# Shaping a minibinder against YgaV

Target, the putative HTH-type transcriptional regulator YgaV: MSSMPQAEQLIEEPIDLDRVSRALQAMAHPLRLKILCMLGEAEEIHVQGIVNLVGSTQSNISQHLSSMREKGVLISRREANHIYYRISDRRTVDLIAMFRDVFCGFAD

Starting binder, 78 residues: SLTVEQQRQYIAILEDALDAFEQLAESYKQMVEEGGEGPETEANRAIYEALLKKIALFRAEIRAQKRELRRMEREAAQ

Here is the predicted structure of the unmutated complex.
């Protein structure tokens, strides 16, 4: 199926099945999915940028980001007064891309 | 081509994705049922319906991949 990730993209590279499973579990929440879609397109975004685009509170967004980092889905780095987040694994980005037209295109 | 173990891993990933889509669809279904009339509820309904289409595609793909796995396992047993 054209909207499915190719088996060789998921299998030919080293795969941590636990990491893929955690990413899929993270996508099972509407707010986290919006965050993951944004990170899939922009590669890296600081926390205030996410808050501005998603429209939730900074506290709520920070809590979701921290949880996903704790589970290994996201990694963070600090630059000056800002914390930036990105998806930790390229295979997770590819996985999100296979669902992009369902989840990430809704903001017509 | 994939080994038998790689085929099993691919199926496991597809099943995890299906479970995630089913959980997400239930979340949007509840948001629609509890929502009032308006553009926000209609947007959530459109997402719910798109998720149902993806769920059907995943189920069909999983069935196809399980058939292929059974074929591969029979060949390896010869």
């Amino acid at each position: 199926m054209s909207s499915m990730p190719q088996a060789e993209q998921l299998i030919e590279e080293p795969i941590d099945l636990d990491r893929v499973s955690r990413a899929l579990q993270a996508m099972a929440h509407p707010l986290r999915l919006k965050i993951l879609c944004m990170l899939g397109e922009a590669e890296e975004i600081h926390v205030q940028g996410i808050v501005n685009l998603v429209g939730s509170t900074q506290s709520n967004i920070s809590q979701h980001l921290s949880s996903m980092r704790e589970k290994g889905v996201l990694i963070s780095r600090r630059e000056a007064n800002h914390i930036y987040y990105r998806i930790s694994d390229r295979r997770t980005v590819d996985l999100i891309a296979m669902f992009r037209d369902v989840f990430c295109g809704f903001a017509d | 081509s994939l080994t038998v173990e790689q085929q099993r891993q691919y199926i496991a990933i597809l099943e995890d994705a299906l479970d995630a889509f089913e959980q997400l669809a239930e979340s949007y279904k509840q948001m629609v049922e509890e929502g009032g009339e308006g553009p926000e509820t209609e947007a959530n309904r459109a997402i719910y319906e798109a998720l149902l289409k993806k769920i059907a595609l995943f189920r069909a793909e999983i069935r196809a991949q399980k058939r292929e796995l059974r074929r591969m396992e029979r060949e390896a047993a010869q």

The site is largely hydrophobic. The binder's first helix runs from target A7, L10 and I11, past target L24 and A28, to target P30. Its second helix meets target M4 and the patch formed by target M98, F99, V102 and F103.

Computation, not experiment, underlies every structure and effect on binding described here. Each trial mutates the running best, initially the starting binder. Residues belong to the binder unless marked as the target's.

## Along the first helix

Problem: Is I13Y/Q23E/L24V likely to harm binding?

Solution: Yes, likely harmful. I13 sits against target L10, L17 and V20, while Q23 and L24 meet the region around target A28. The variant cannot be placed reliably, but tyrosine may crowd the first patch while valine underfills the second.

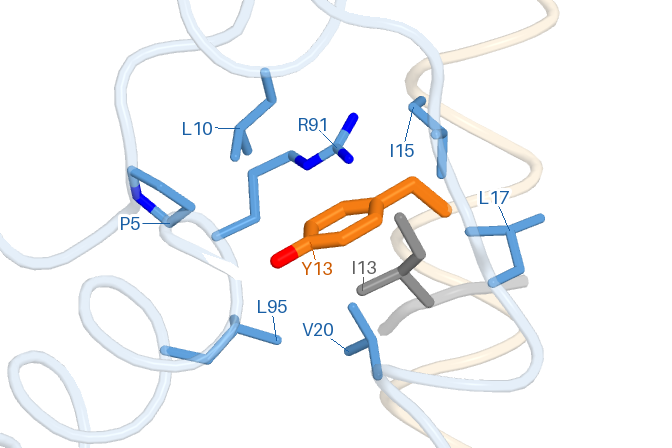
I13Y, with the old side chain gray, the new one orange and target residues, including L10, L17 and V20, blue. Only one of the repeated predictions is pictured each time, with dashes for its possible hydrogen bonds; the text follows the consensus of the predictions, so the two can differ.

Problem: Up, down or flat: how does D16M/F21L/E22Q affect predicted binding?

Solution: Far up, making this the running best. D16 only grazed the target, whereas M16 packs against target V20 and S21, plausibly suiting that nonpolar neighborhood better than a charge. L21 keeps target F99 but gives up target F103, and position 22 makes no lasting contact. Elsewhere, K54 gains a hydrogen bond to the backbone of target M98. All three mutations carry forward, their separate contributions unknown.

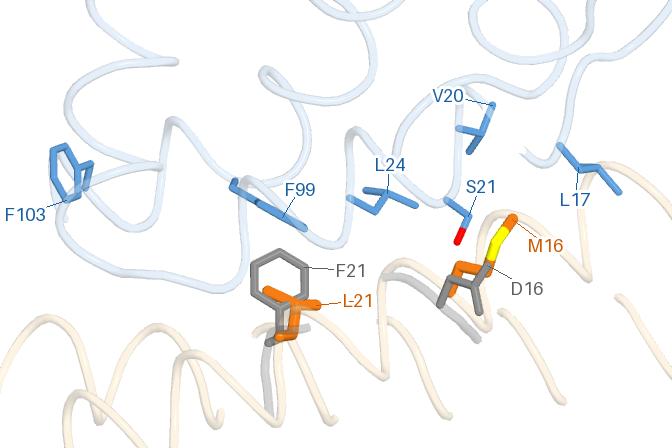
D16M and F21L with target V20, S21, F99 and F103.

## Where both helices meet the target

Problem: How should Q6A/L21V/F58W rank against the running best?

Solution: Far below it in predicted binding. A6 loses the glutamine's contacts with target I11 and E13. Position 21 shifts from target F99 to F103, and position 58 trades target M4 and M98 for F99 and V102. The bulkier tryptophan may displace the second helix.

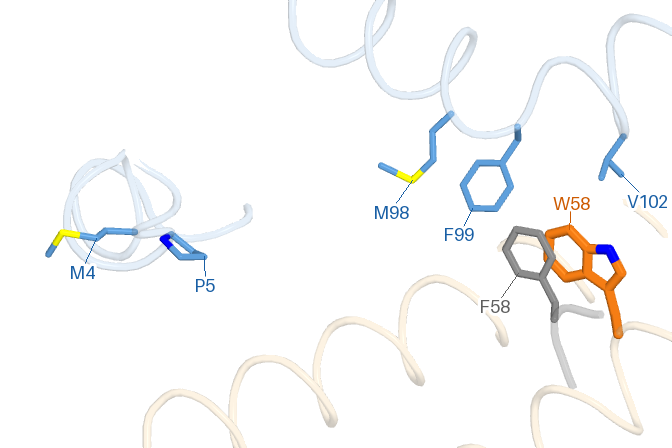
F58W with target M4, M98, F99 and V102.

Problem: Is A20R/Y28F/E61D likely to harm binding?

Solution: Yes, likely very harmful. A20 faces target L24 and F99, probably a poor home for a long, charged arginine. Y28 touches target P30 and E61 touches target M4, so with no dependable model of the variant, any of the three could contribute.

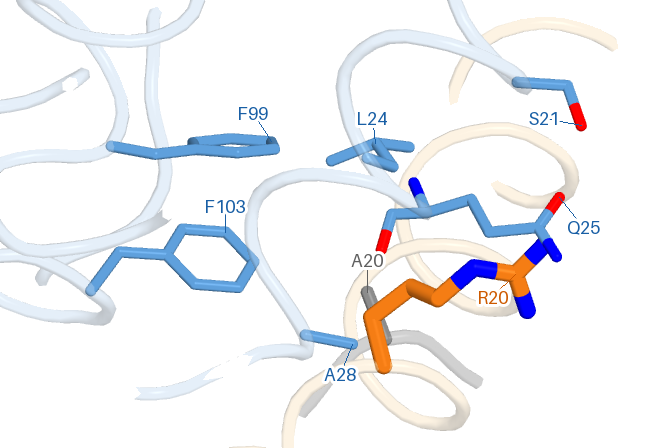
A20R with target L24, A28 and F99.

Problem: Does A20W/I47M move predicted binding up, down or neither?

Solution: Sharply down. No convincing complex emerges. Tryptophan is hydrophobic but may be too large for the space A20 occupies beside target L24 and F99. Replacing I47 could also disturb its packing against target V102.

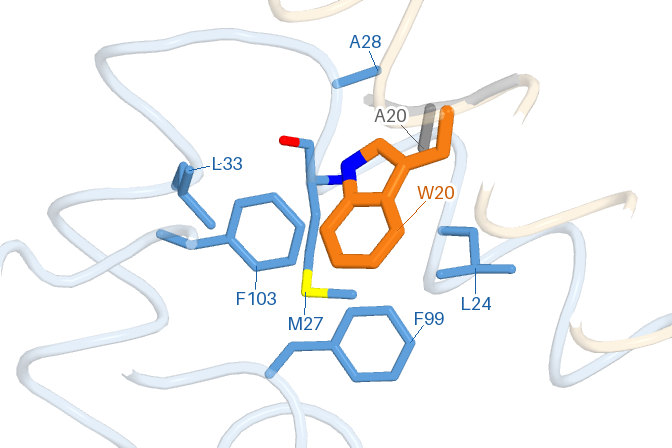
A20W with target L24, M27 and F99.

Problem: Where should A17S/K54A rank against the running best?

Solution: Far below, by prediction. A17 nestles against target L24, M98 and F99, where a hydroxyl may be unwelcome. K54 hydrogen-bonds to the backbone of target M98 and forms a salt bridge with target D101, neither of which an alanine side chain can do. The variant's placement is uncertain.

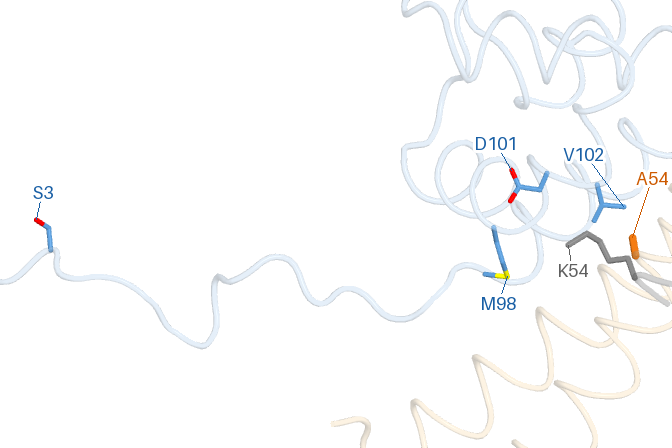
K54A with target M98, D101 and V102.

Problem: Is E26P/L57M likely to weaken binding?

Solution: Yes, likely so. M57 reaches target M1 and M4, improving on the leucine's glancing contact, but K54 stops packing against target M98. Position 26 stays off the interface; proline there may strain the helix, since it lacks a backbone amide hydrogen.

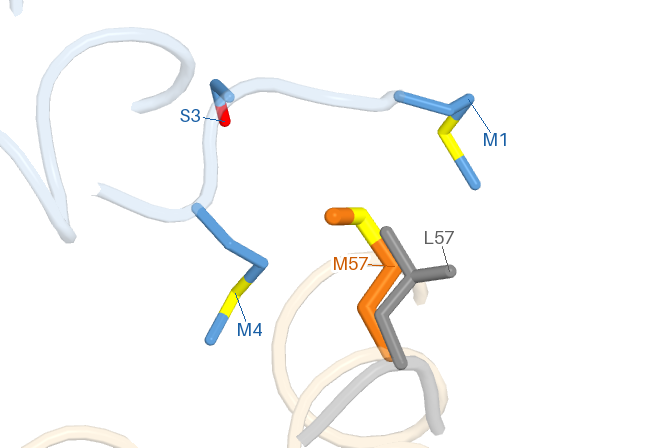
L57M with target M1, S3 and M4.

Problem: Up, down or flat: what is expected of L21N/Q23M?

Solution: Predicted binding goes far down. L21 packs against target F99, and Q23 hydrogen-bonds to target Q25. The mutations make a hydrophobic contact polar and a polar contact hydrophobic, which may explain why the variant finds no reliable fit.

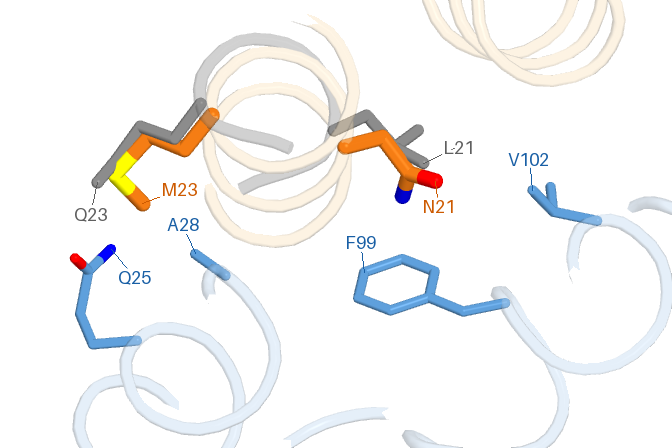
L21N and Q23M laid onto the earlier design's pose, with target Q25, A28 and F99.

Problem: How should L2I/M16S/K54S rank against the running best?

Solution: Far below in predicted binding. The complex is unresolved, but serine is probably too short to replace either M16 against target V20 and S21 or K54 opposite target D101. L2's contact with target A7 may also suffer.

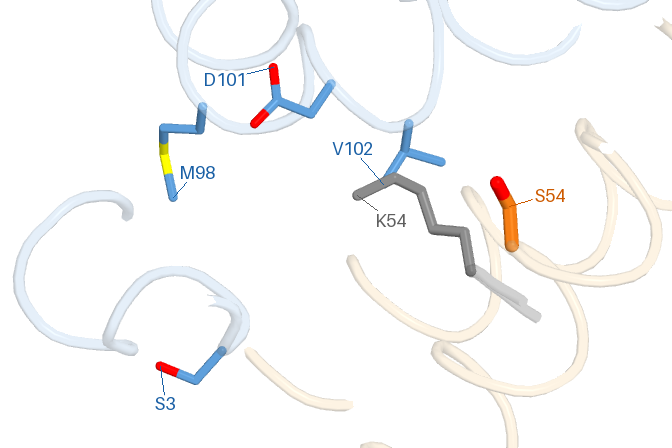
K54S with target M98, D101 and V102.

## The middle of the interface

Problem: Is A20V/Y48H likely to harm binding?

Solution: No, likely beneficial, and this becomes the running best. V20 keeps target L24 and F99 and adds target M27 and A28, suggesting that modest growth fills available space. M16 also gains target L24, although I13, A17 and K54 shed some packing. H48 carries forward too, without any steady target contact.

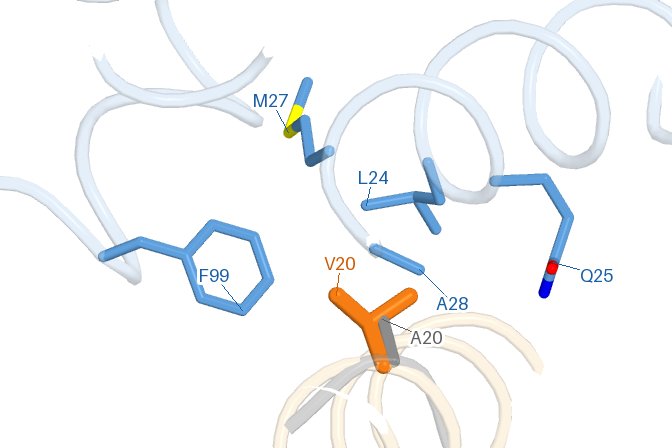
A20V with target L24, M27, A28 and F99.

Problem: Up, down or flat: how does I13W/A17R/F58L affect predicted binding?

Solution: Far down. I13 rests on target L10, A17 on target M98, and F58 on target M4 and M98. No trustworthy arrangement emerges; added bulk, a buried charge and a lost aromatic ring are all possible causes.

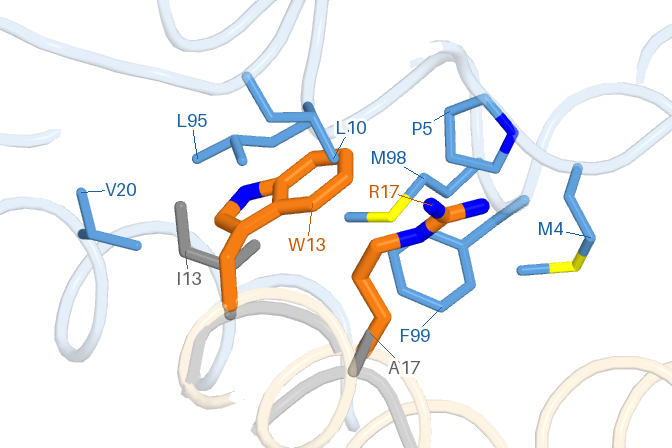
I13W and A17R laid onto the earlier design's pose, with target L10, L95 and M98.

Problem: How should A17S/K54A rank against the running best, now carrying V20 and H48?

Solution: Again far below, by prediction. The variant cannot be positioned with confidence. The added packing at V20 apparently cannot offset changing A17 beside target M98 while removing K54's hydrogen bond and salt bridge.

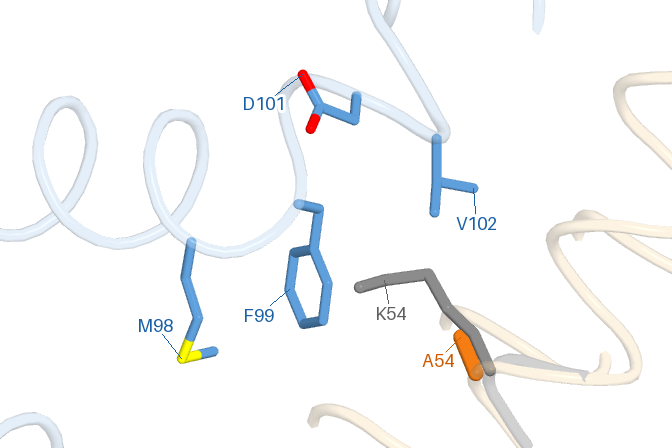
K54A with target M98, F99, D101 and V102.

Problem: Is V20A/A43L/H48R likely to harm binding?

Solution: Yes, likely harmful. A20 retains target L24 but loses target M27, A28 and F99. Positions 43 and 48 stay out of contact, so valine's lost reach is the simplest explanation, though it is not tested alone.

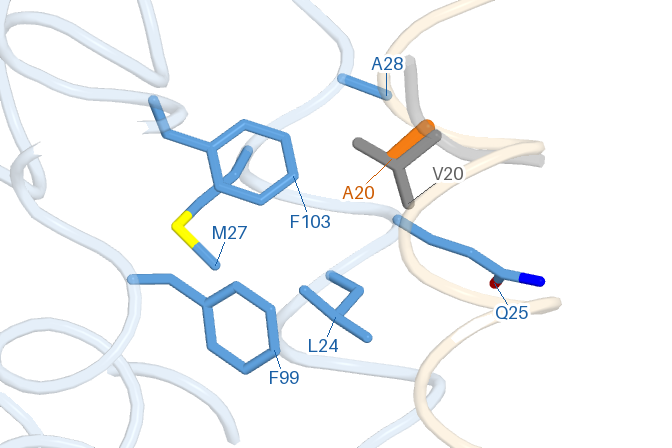
V20A with target L24, M27, A28 and F99.

## The target's N-terminal stretch and P30 region

Problem: Does Y10L/F58L send predicted binding up, down or neither?

Solution: Steeply down. Y10 hydrogen-bonds to the backbone of target P5 and packs against target A7 and L10; its replacement merely brushes target A7. L58 loses target M4 and M98. Leucine seems too small to stand in for these rings, and it lacks tyrosine's hydroxyl.

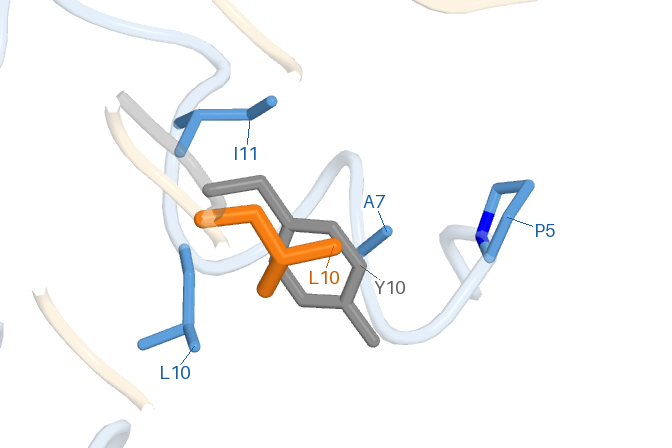
Y10L with target P5, A7 and L10.

Problem: Where should M16F/F58V rank against the running best?

Solution: Far below in predicted binding. A rigid ring may fit against target S21 and L24 less easily than flexible M16, while V58 may fall short of target M4 and M98. No reliable structure is available to check either idea.

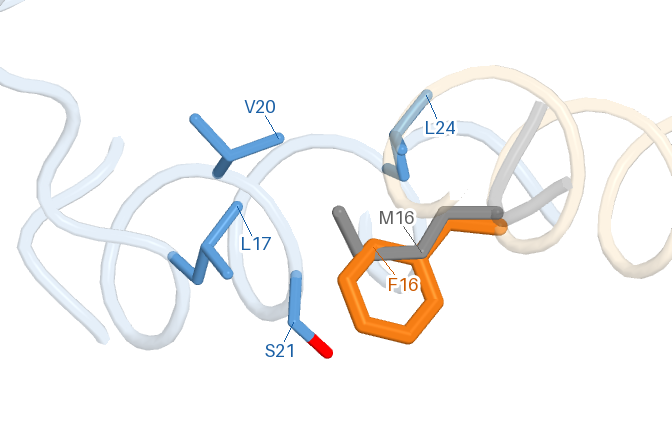
M16F with target V20, S21 and L24.

Problem: Is L24Y/F58Y/E61K likely to harm binding?

Solution: Yes, likely severely. Binder L24 fits among target A28, H29, P30 and L33, where tyrosine may be too bulky. The other mutations add a hydroxyl and reverse a charge beside target M4. How the variant would sit remains unclear.

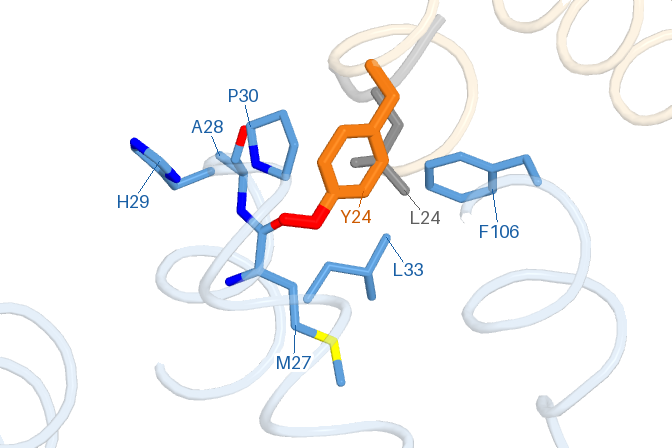
L24Y with target A28, H29, P30 and L33.

Problem: Up, down or flat: how does Q6W/S27F affect predicted binding?

Solution: Down. W6 trades target I11 for target A7 and L10, and F27 adds target H29 alongside target P30. However, L2, Q9 and A17 lose their packing against target A7, I11 and M98, respectively. The larger rings may win local contacts by shifting the rest of the binder.

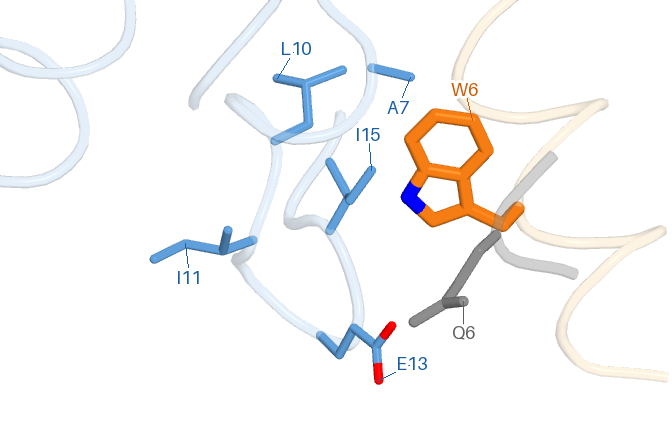
Q6W with target A7, L10 and I11.

## The whole interface

The best design carries D16M/A20V/F21L/E22Q/Y48H and is predicted to bind far better than the start.

Its sequence: SLTVEQQRQYIAILEMALDVLQQLAESYKQMVEEGGEGPETEANRAIHEALLKKIALFRAEIRAQKRELRRMEREAAQ

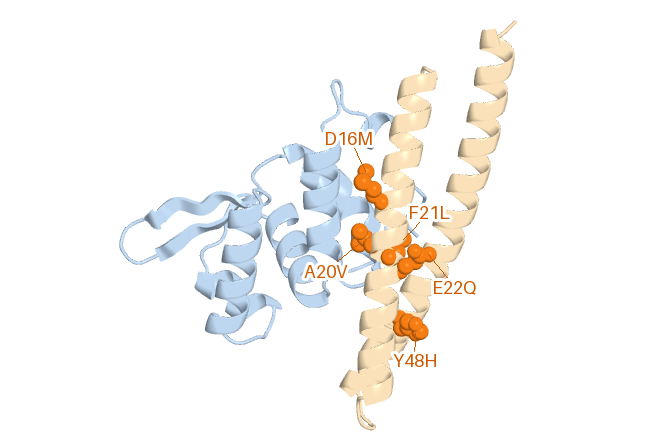
The final complex, with the target pale blue, the binder pale orange and side chains that differ from the start as orange spheres.

Because mutations come in groups, preferences at single positions are inferences. Along the first helix, the predictions favor nonpolar side chains of matched size: I13, flexible M16, small A17, V20 against target L24, M27, A28 and F99, and leucines at 21 and 24. They also favor aromatic Y10 near target P5, and F58 against target M4 and M98. Polar contacts border this core, with Q23 meeting target Q25 and K54 reaching target D101 and the backbone of target M98.

The predictions disfavor variants that put bulky or charged residues at 13, 17 or 20, shrink Y10 or K54, replace F58, make position 21 polar, or place proline within the first helix. They reward added packing when the anchoring contacts of Y10, K54 and F58 survive, but extra bulk alone is not enough.